Our target is the flagellar assembly factor FliW from Planctomycetia, or possibly one domain of it: MLLNSRFLGELNCNDDQVVEFPTGMIGLSSYHQWALIEDPVDHRISWLQSVGSFEIALPLIRPKDEIEQYDVRVSPELLQPLQLADSDRLGVYSVVEAYGLNQICTNLRAPVLINLDRHLGVQVVTNDEQPMQLELIGFAVNFRKSA

We start from this 79-residue helical minibinder: SLSLLLSPDFQKVAKRIAEYFRERIRAFKELKKAYERLKKAGILTKEEEKAFEEILREMREFLRYFGPRMPEEDQKEIQ

The two are predicted to dock like this:
């Protein structure tokens, strides 16, 4: 299908790139269909482009690829929308946030989880009740430093 | 894991990401201001007030979870 994105330009997406989020995402609960697309310039970044809105897209990273001590726990109840079978691939993503080139972070507190085989997604909030999750949630990856 | 910070390619992506979040903040502020004006003028139905409040609640929730650090005055307005 053909999509237009304010941030990615014209996109030609296959049906298997479209992920259904039955409950949407935090602050975007009415947007249920999202195209999962690798950024054409930096493939470590993926985007969820809303199928229904030209102006709505979310940049993502896979925190396990970027953060050595990333460990997230999600209760099985919160995973039910994914309909995960034993052989299904689970994608775990976090939203990249930026206000300028010097303030680039990722929020580990609200991971985006995708069943890559059934094309179903859910965004869950890990809460403050577990200190290890708080450390991972509060961890900000500073994309500007130490190189 | 920090190699992203030095890539010229990532700098282009980061500019796009920053533009996105600045637009989300601006859209929230503009909608909130418009709603306050219309409510004060007394021209909204109860249904219209509920619709504005729901949209603003969702936008505020998004910015609280995914909003980058922003100037303190914008933070206060979103709280």
């Amino acid at each position: 299908m053909l999509l237009n994105s304010r941030f990615l330009g014209e996109l030609n997406c296959n049906d298997d790139q479209v992920v259904e989020f039955p409950t949407g995402m935090i602050g975007l609960s009415s947007y249920h269909q999202w195209a999962l697309i690798e950024d054409p310039v930096d493939h470590r970044i993926s985007w969820l482009q809303s199928v229904g809105s030209f102006e709505i897209a979310l940049p993502l990273i896979r925190p396990k690829d970027e953060i050595e001590q990333y460990d997230v726990r999600v209760s099985p109840e919160l995973l039910q929308p994914l309909q995960l079978a034993d052989s299904d691939r689970l994608g775990v993503y976090s939203v990249v946030e930026a206000y300028g080139l010097n303030q680039i972070c990722t929020n580990l507190r609200a991971p985006v989880l995708i069943n890559l085989d059934r094309h179903l997604g859910v965004q869950v909030v890990t809460n403050d009740e577990q200190p290890m999750q708080l450390e991972l949630i509060g961890f900000a990856v500073n994309f500007r430093k130490s190189a | 894991s920090l190699s992203l910070l030095l890539s010229p390619d990532f700098q282009k992506v980061a500019k796009r990401i920053a533009e996105y979040f600045r637009e989300r903040i601006r859209a929230f502020k503009e909608l909130k201001k418009a709603y306050e004006r219309l409510k004060k003028a007394g021209i909204l139905t109860k249904e219209e007030e509920k619709a504005f409040e729901e949209i603003l609640r969702e936008m505020r929730e998004f910015l609280r979870y995914f909003g980058p650090r922003m100037p303190e005055e914008d933070q206060k307005e979103i709280q």

The binder's second helix lies across the target's Phe7, Asp39, Trp47 and Glu97 to Tyr99. Its third helix meets target Ile26 to Ser29, and the loop that follows rests against target Tyr99. Every structure and every effect on binding here is computed, not measured. A script chooses the changes, making each set on the best design so far.

## Design 1: positions 21 and 69

With tyrosine in place of Phe21 and serine in place of Arg69, the binder is predicted to bind about as before. Tyr21 still lies against target Glu97, and its hydroxyl adds a hydrogen bond to the target's Val96 backbone. Ser69, like the arginine, only grazes FliW. The extra bond brings the pair no net gain, and neither change is kept.

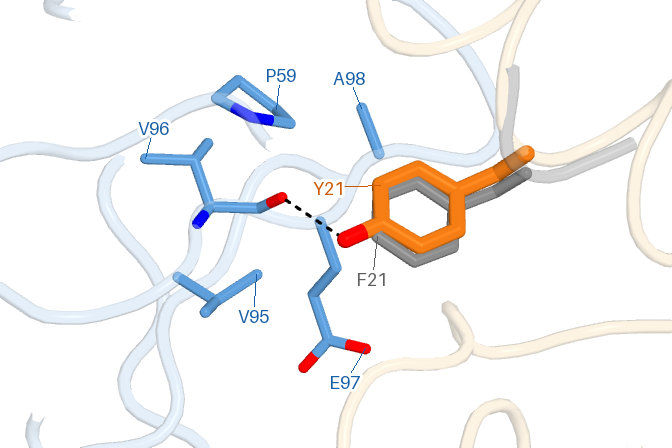
Tyrosine in place of Phe21 near target Val96 and Glu97, with the old side chain gray, the new one orange and the target blue. Here and below, any dashes link polar atoms that lie close in one sampled model; the discussion ignores those that don't recur across predictions.

## Design 2: position 2

When glutamine goes in place of Leu2, predicted binding holds steady. The leucine, in the first helix, only brushes target Asn142 and Lys145, and glutamine finds no lasting partner. There seems little to lose here, and Leu2 stays.

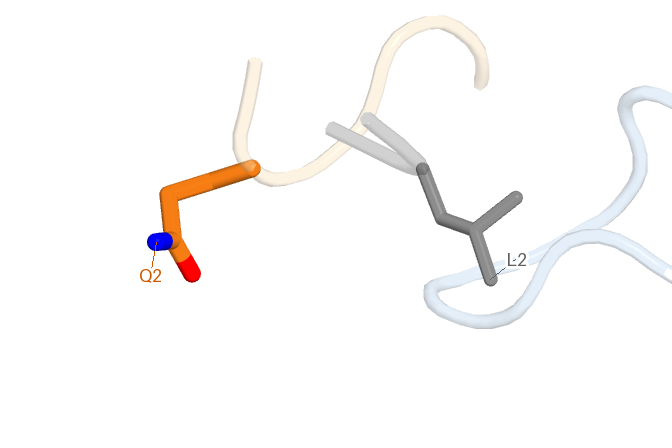
Glutamine in place of Leu2, old binder overlaid on the new pose, with no target residue close enough to draw.

## Design 3: position 68

With valine in place of Pro68, modelled binding is essentially unaffected. Proline sits in the loop against target Glu97, Ala98 and Tyr99, whereas valine meets target Gln133. Binder Arg22 lets go of Tyr99, while binder Phe21 and Phe66 engage it. These exchanges may cancel out, and we keep the proline.

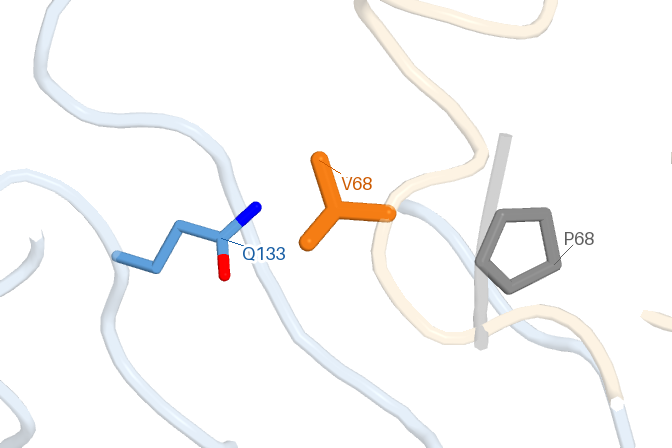
Valine in place of Pro68 beside target Gln133, with the old binder overlaid on the new pose.

## Design 4: positions 4 and 66

Carrying phenylalanine in place of Leu4 and glutamine in place of Phe66, the binder improves in predicted binding. Phe4 extends the leucine's contact with target Arg44 to Asp42 and Ile45. On the third helix, Phe66 leaned on target Ile26, Val95 and Gln123; glutamine hydrogen-bonds to the Ile26 backbone and to Gln123. An amide can satisfy polar groups that a phenyl ring merely covers, though we cannot divide the credit. Both changes carry forward.

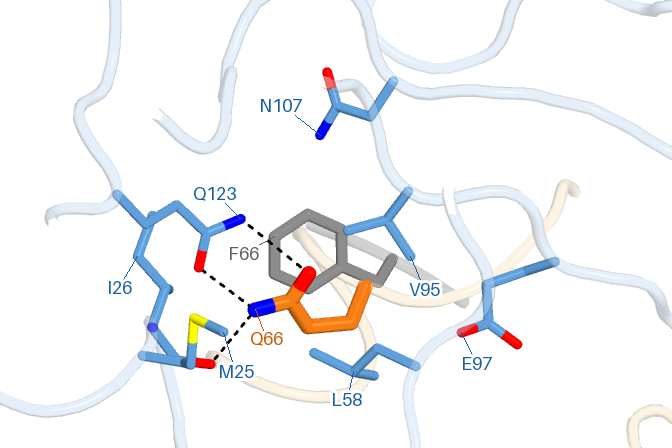
Glutamine in place of Phe66 among target Ile26, Val95 and Gln123.

## Design 5: position 58

With aspartate in place of Glu58, the binder is expected to bind less tightly. Glutamate, on the third helix, rests on target Gly27 and hydrogen-bonds to both the backbone and side chain of Ser29. Aspartate hardly reaches either residue. Being one carbon shorter, it apparently falls short in this pose, so Glu58 stays.

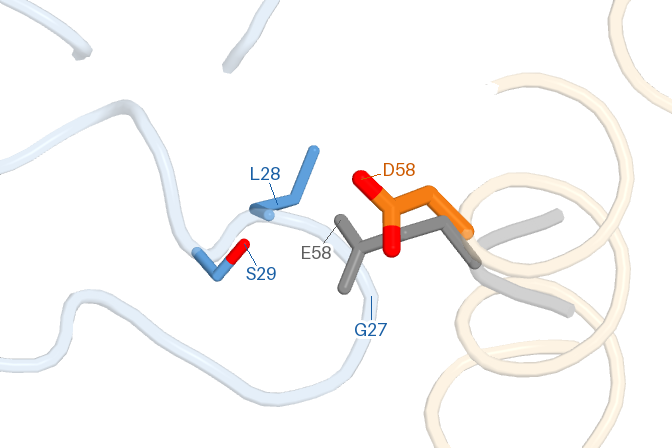
Aspartate in place of Glu58 beside target Gly27, Leu28 and Ser29.

## Design 6: position 69

When we put proline in place of Arg69, computed binding stays about level. Arginine skims target Tyr99, Cys105 and Gln133. Proline settles against Cys105, but neighbouring binder Pro68 loses a backbone hydrogen bond to Gln133. That may be an even trade, and the change is not adopted.

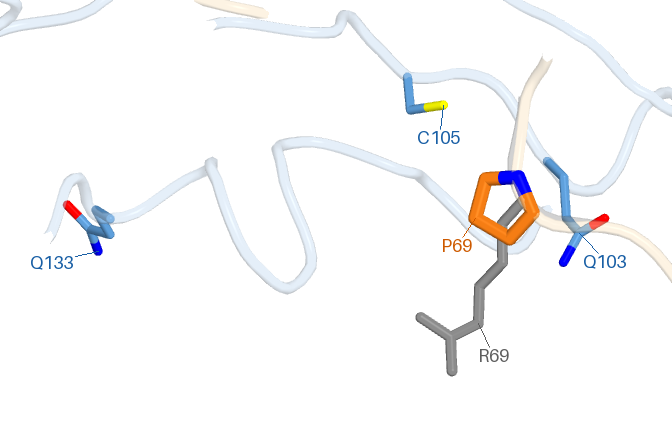
Proline in place of Arg69 near target Gln103, Cys105 and Gln133.

## Design 7: position 20

With asparagine in place of Tyr20, predicted binding is much the same. The tyrosine, on the second helix, lies against target Arg6 and Phe7. Asparagine keeps the Phe7 contact and hydrogen-bonds to Arg6, so a small amide seems able to stand in for the ring. Tyr20 remains.

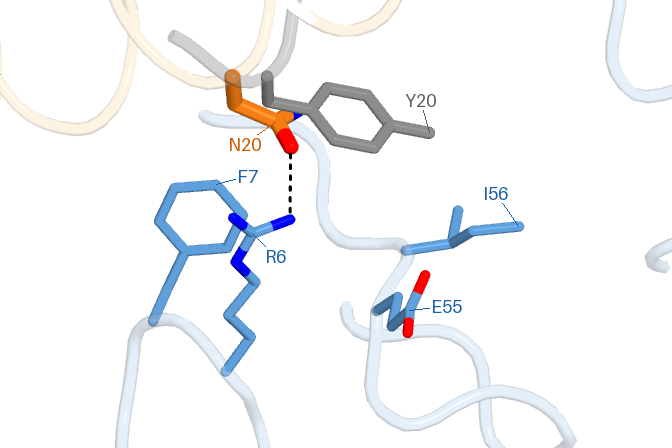
Asparagine in place of Tyr20 beside target Arg6 and Phe7.

## Design 8: positions 4, 18 and 23

Carrying asparagine in place of Phe4, methionine in place of Ala18 and aspartate in place of Glu23, the binder is predicted to bind less well. Asn4 largely gives up the ring's contacts with target Asp42, Arg44 and Ile45. Met18 adds target Gly100 to alanine's partners, Ala98 and Tyr99, and Asp23 preserves the salt bridge to target Arg6. The contacts alone don't identify a culprit, and all three changes are dropped.

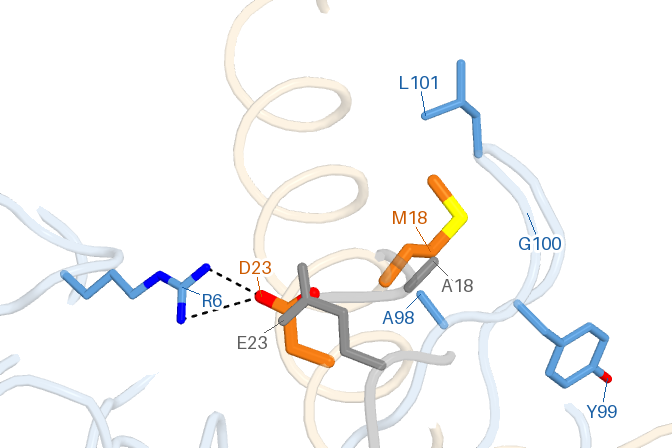
Methionine in place of Ala18 and aspartate in place of Glu23, with target Arg6 and Ala98 to Leu101.

## Design 9: positions 4 and 23

With aspartate in place of Phe4 and serine in place of Glu23, the binder is expected to bind more tightly. Yet Asp4 has no stable partner, and Ser23 trades the salt bridge with target Arg6 for a faint touch on Phe7. The pose shifts, moving binder Val13 off target Trp47 and onto Asp39, Val41 and Ile45. That reseating may explain the gain, and it suggests that neither the ring nor the salt bridge is essential. Both changes are kept.

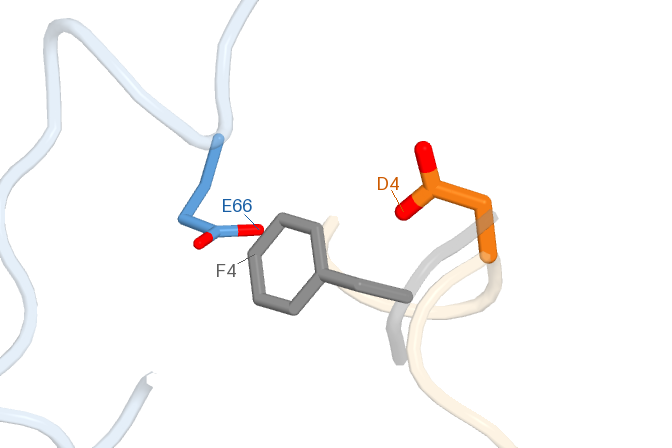
Aspartate in place of Phe4 with target Glu66, the old binder overlaid on the new pose.

## Design 10: positions 20, 58 and 61

When we introduce asparagine in place of Tyr20, aspartate in place of Glu58 and leucine in place of Glu61, predicted binding improves. Asn20 retains tyrosine's contact with target Phe7 and its hydrogen bond to the Ala57 backbone, and now touches Trp47. Leu61 covers target Ile26 and Gly27 as glutamate did, with a nonpolar side chain plausibly better suited to them.

Notice that Asp58 now keeps glutamate's hydrogen bonds to target Ser29 and the Leu28 backbone. The shifted pose may have brought them within reach. No single change can claim the gain, and all three carry forward.

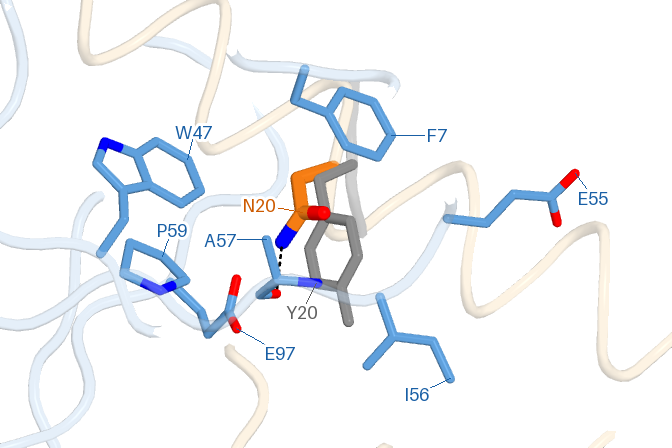
Asparagine in place of Tyr20 among target Phe7, Trp47 and Ala57.

## Design 11: positions 24 and 62

With methionine in place of Arg24 and tryptophan in place of Phe62, modelled binding is worse. Met24 touches target Ile56 but cannot make arginine's hydrogen bond to the Glu55 backbone. Trp62 keeps phenylalanine's contacts with target Gly27 and Leu28 but loses Leu58, perhaps because the larger ring fits less well. Either loss could matter, and we keep neither change.

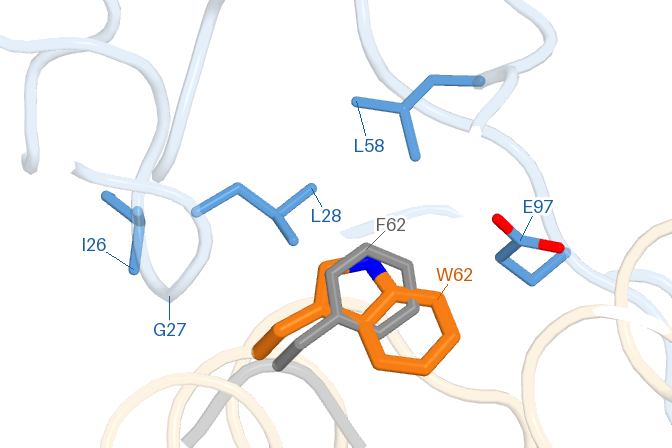
Tryptophan in place of Phe62 near target Gly27, Leu28 and Leu58.

## Design 12: positions 16 and 69

Carrying methionine in place of both Arg16 and Arg69, the binder is severely impaired in predicted binding. Arg16, on the second helix, forms a salt bridge with target Asp39, hydrogen-bonds to the Phe7 backbone, and lies against Phe7 and Trp47. Uncharged methionine retains only the nonpolar contact with Phe7. Met69 exchanges glancing contacts for one with target Arg144. Losing Arg16 is the likelier cause, though it is not tested alone. Both changes are discarded.

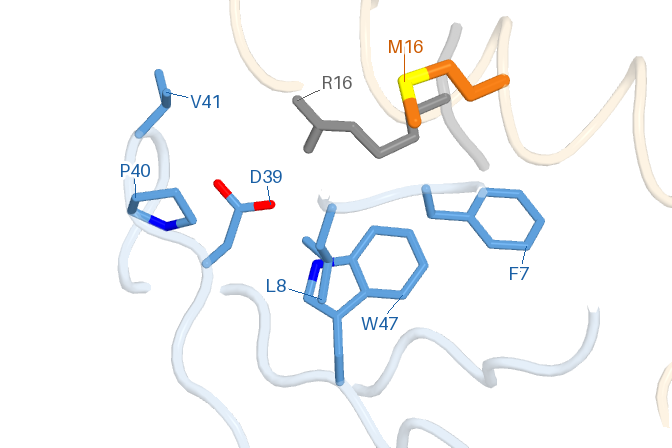
Methionine in place of Arg16 near target Phe7, Asp39 and Trp47.

## Design 13: positions 16 and 58

With tyrosine in place of Arg16 and leucine in place of Asp58, the binder is expected to bind far less tightly. No reliable pose emerges, so we cannot describe new contacts. Chemically, tyrosine cannot form the salt bridge to target Asp39, and leucine's side chain cannot hydrogen-bond to target Ser29. Removing two polar anchors together may be too much, and both original residues stay.

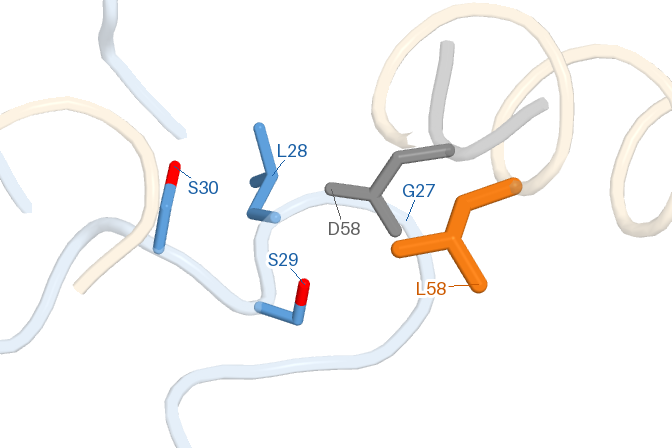
Leucine in place of Asp58 near target Gly27 to Ser30, with the variant overlaid on the earlier design's pose.

## Design 14: positions 21 and 65

When methionine goes in place of Phe21 and histidine in place of Tyr65, computed binding declines. Met21 keeps target Glu97 and gains Pro59, but gives up Ala98 and Tyr99. His65 preserves tyrosine's contacts with target Ile26 and Met132, and the backbone hydrogen bond to Asn107. The lost ring at position 21 is the more visible suspect, but either change could contribute. Neither is kept.

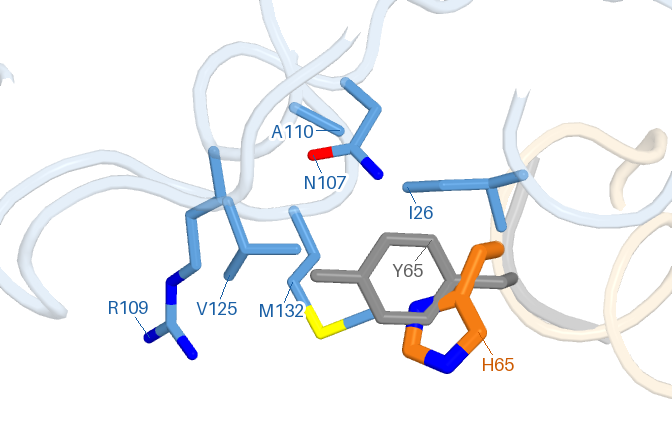
Histidine in place of Tyr65 among target Ile26, Asn107 and Met132.

## Design 15: position 5

With phenylalanine in place of Leu5, predicted binding barely moves. Leucine has no steady partner in this pose, and the ring only skims target Val141 and Phe143. Extra bulk on the first helix seems to offer little, so Leu5 stays.

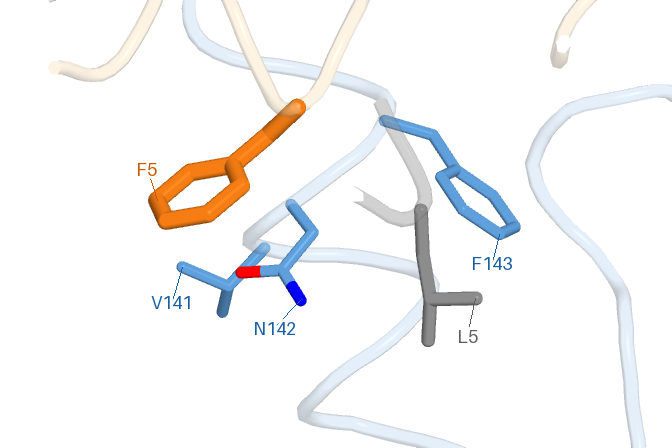
Phenylalanine in place of Leu5 near target Val141 and Phe143, with the old binder overlaid on the new pose.

## Design 16: positions 66 and 71

Carrying asparagine in place of Gln66 and methionine in place of Pro71, the binder is weaker in modelled binding. The shorter Asn66 keeps the hydrogen bonds to target Ile26 and Gln123, but no longer nestles against Ile26. Met71 loosens the loop's contact with target Tyr99, which binder Arg22 also stops resting on. Looser packing at either spot may be responsible, and both changes are dropped.

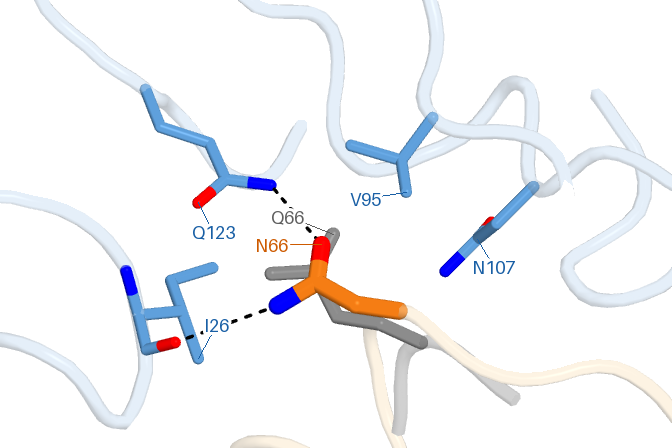
Asparagine in place of Gln66 among target Ile26, Val95 and Gln123.

## Design 17: positions 11, 19 and 71

With methionine in place of Gln11, arginine in place of Glu19 and valine in place of Pro71, the binder is predicted to bind much less tightly. Met11 gains firmer contact with target Leu101 and reaches Phe143. Arg19 grazes target Phe7 as glutamate did, and Val71 still rests on Tyr99. These contacts don't explain the drop. Elsewhere, binder Asn20, Arg22 and Arg24 lose interactions with target Trp47, Tyr99 and Glu55 respectively, suggesting a wider disturbance. We keep none of the changes.

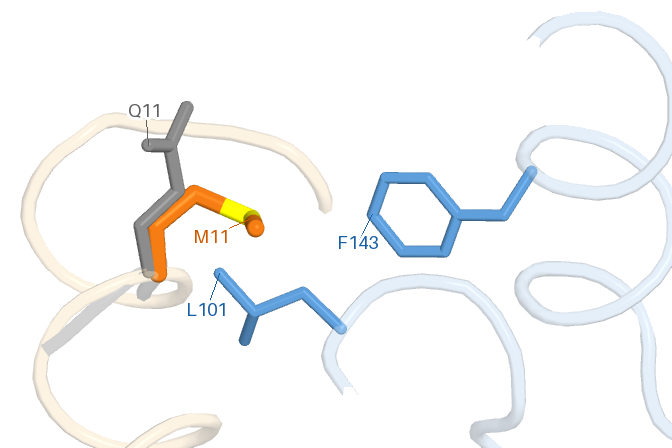
Methionine in place of Gln11 beside target Leu101 and Phe143.

## Design 18: position 69

When proline goes in place of Arg69 on the best design so far, predicted binding improves. Arginine only brushes target Tyr99, Gln103 and Gln133, while proline sits against Gln103. Binder Leu5 and Ala18 also pick up target Ile137 and Gly100. Proline may stiffen the loop in a shape that suits the present pose, which could explain why it made little difference in design 6. The change is kept.

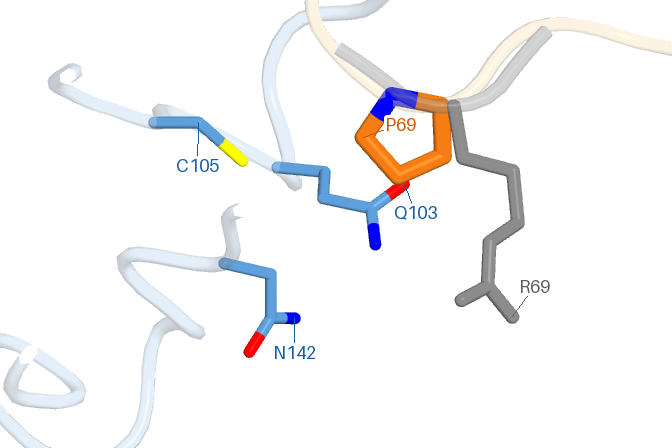
Proline in place of Arg69 near target Gln103, Cys105 and Asn142.

## What FliW asks of a binder

Design 18 is the best overall, with a confidently modelled interface and far better predicted binding than the start. It carries Asp4, Asn20, Ser23, Asp58, Leu61, Gln66 and Pro69.

Its sequence is: SLSDLLSPDFQKVAKRIAENFRSRIRAFKELKKAYERLKKAGILTKEEEKAFEEILRDMRLFLRYQGPPMPEEDQKEIQ

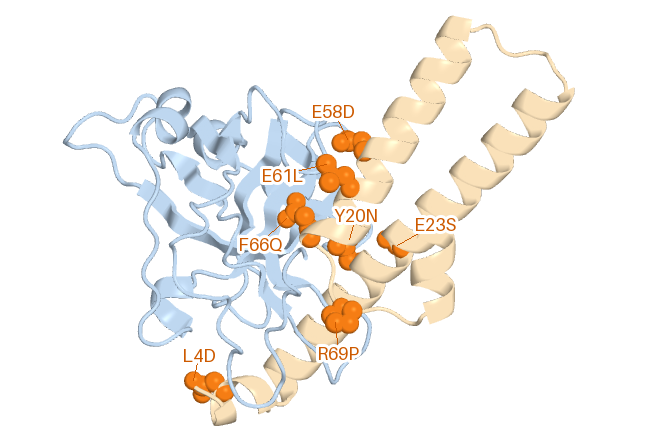
The final complex, with the target pale blue, the binder pale orange and side chains that differ from the start as orange spheres.

On the binder's second helix, the predictions favor arginine at 16, bridging target Asp39 and the Phe7 backbone, and an aromatic ring at 21 against target Glu97 to Tyr99. Nonpolar Val13 and Ile17, never varied, cover the target around Val41 and Trp47. Position 20 accepts asparagine or tyrosine, and Arg24 supplies a hydrogen bond to target Glu55.

On the third helix, they favor an acid at 58 that can reach target Ser29, with the right length depending on the pose. Leu61, Phe62 and Tyr65 cover target Ile26 to Leu28, and glutamine at 66 combines packing with hydrogen bonds to target Ile26 and Gln123. In the loop, the favored design has prolines at 69 and 71, against target Gln103 and Tyr99.

The predictions argue most strongly against replacing Arg16, and also caution against leucine at 58, tryptophan at 62 and the loss of Pro71, although each was tried only alongside other changes. The first helix appears to need no particular contact. Above all, a change needs judging in its current setting, since the same side chain can fare differently once the pose and its neighbours have changed.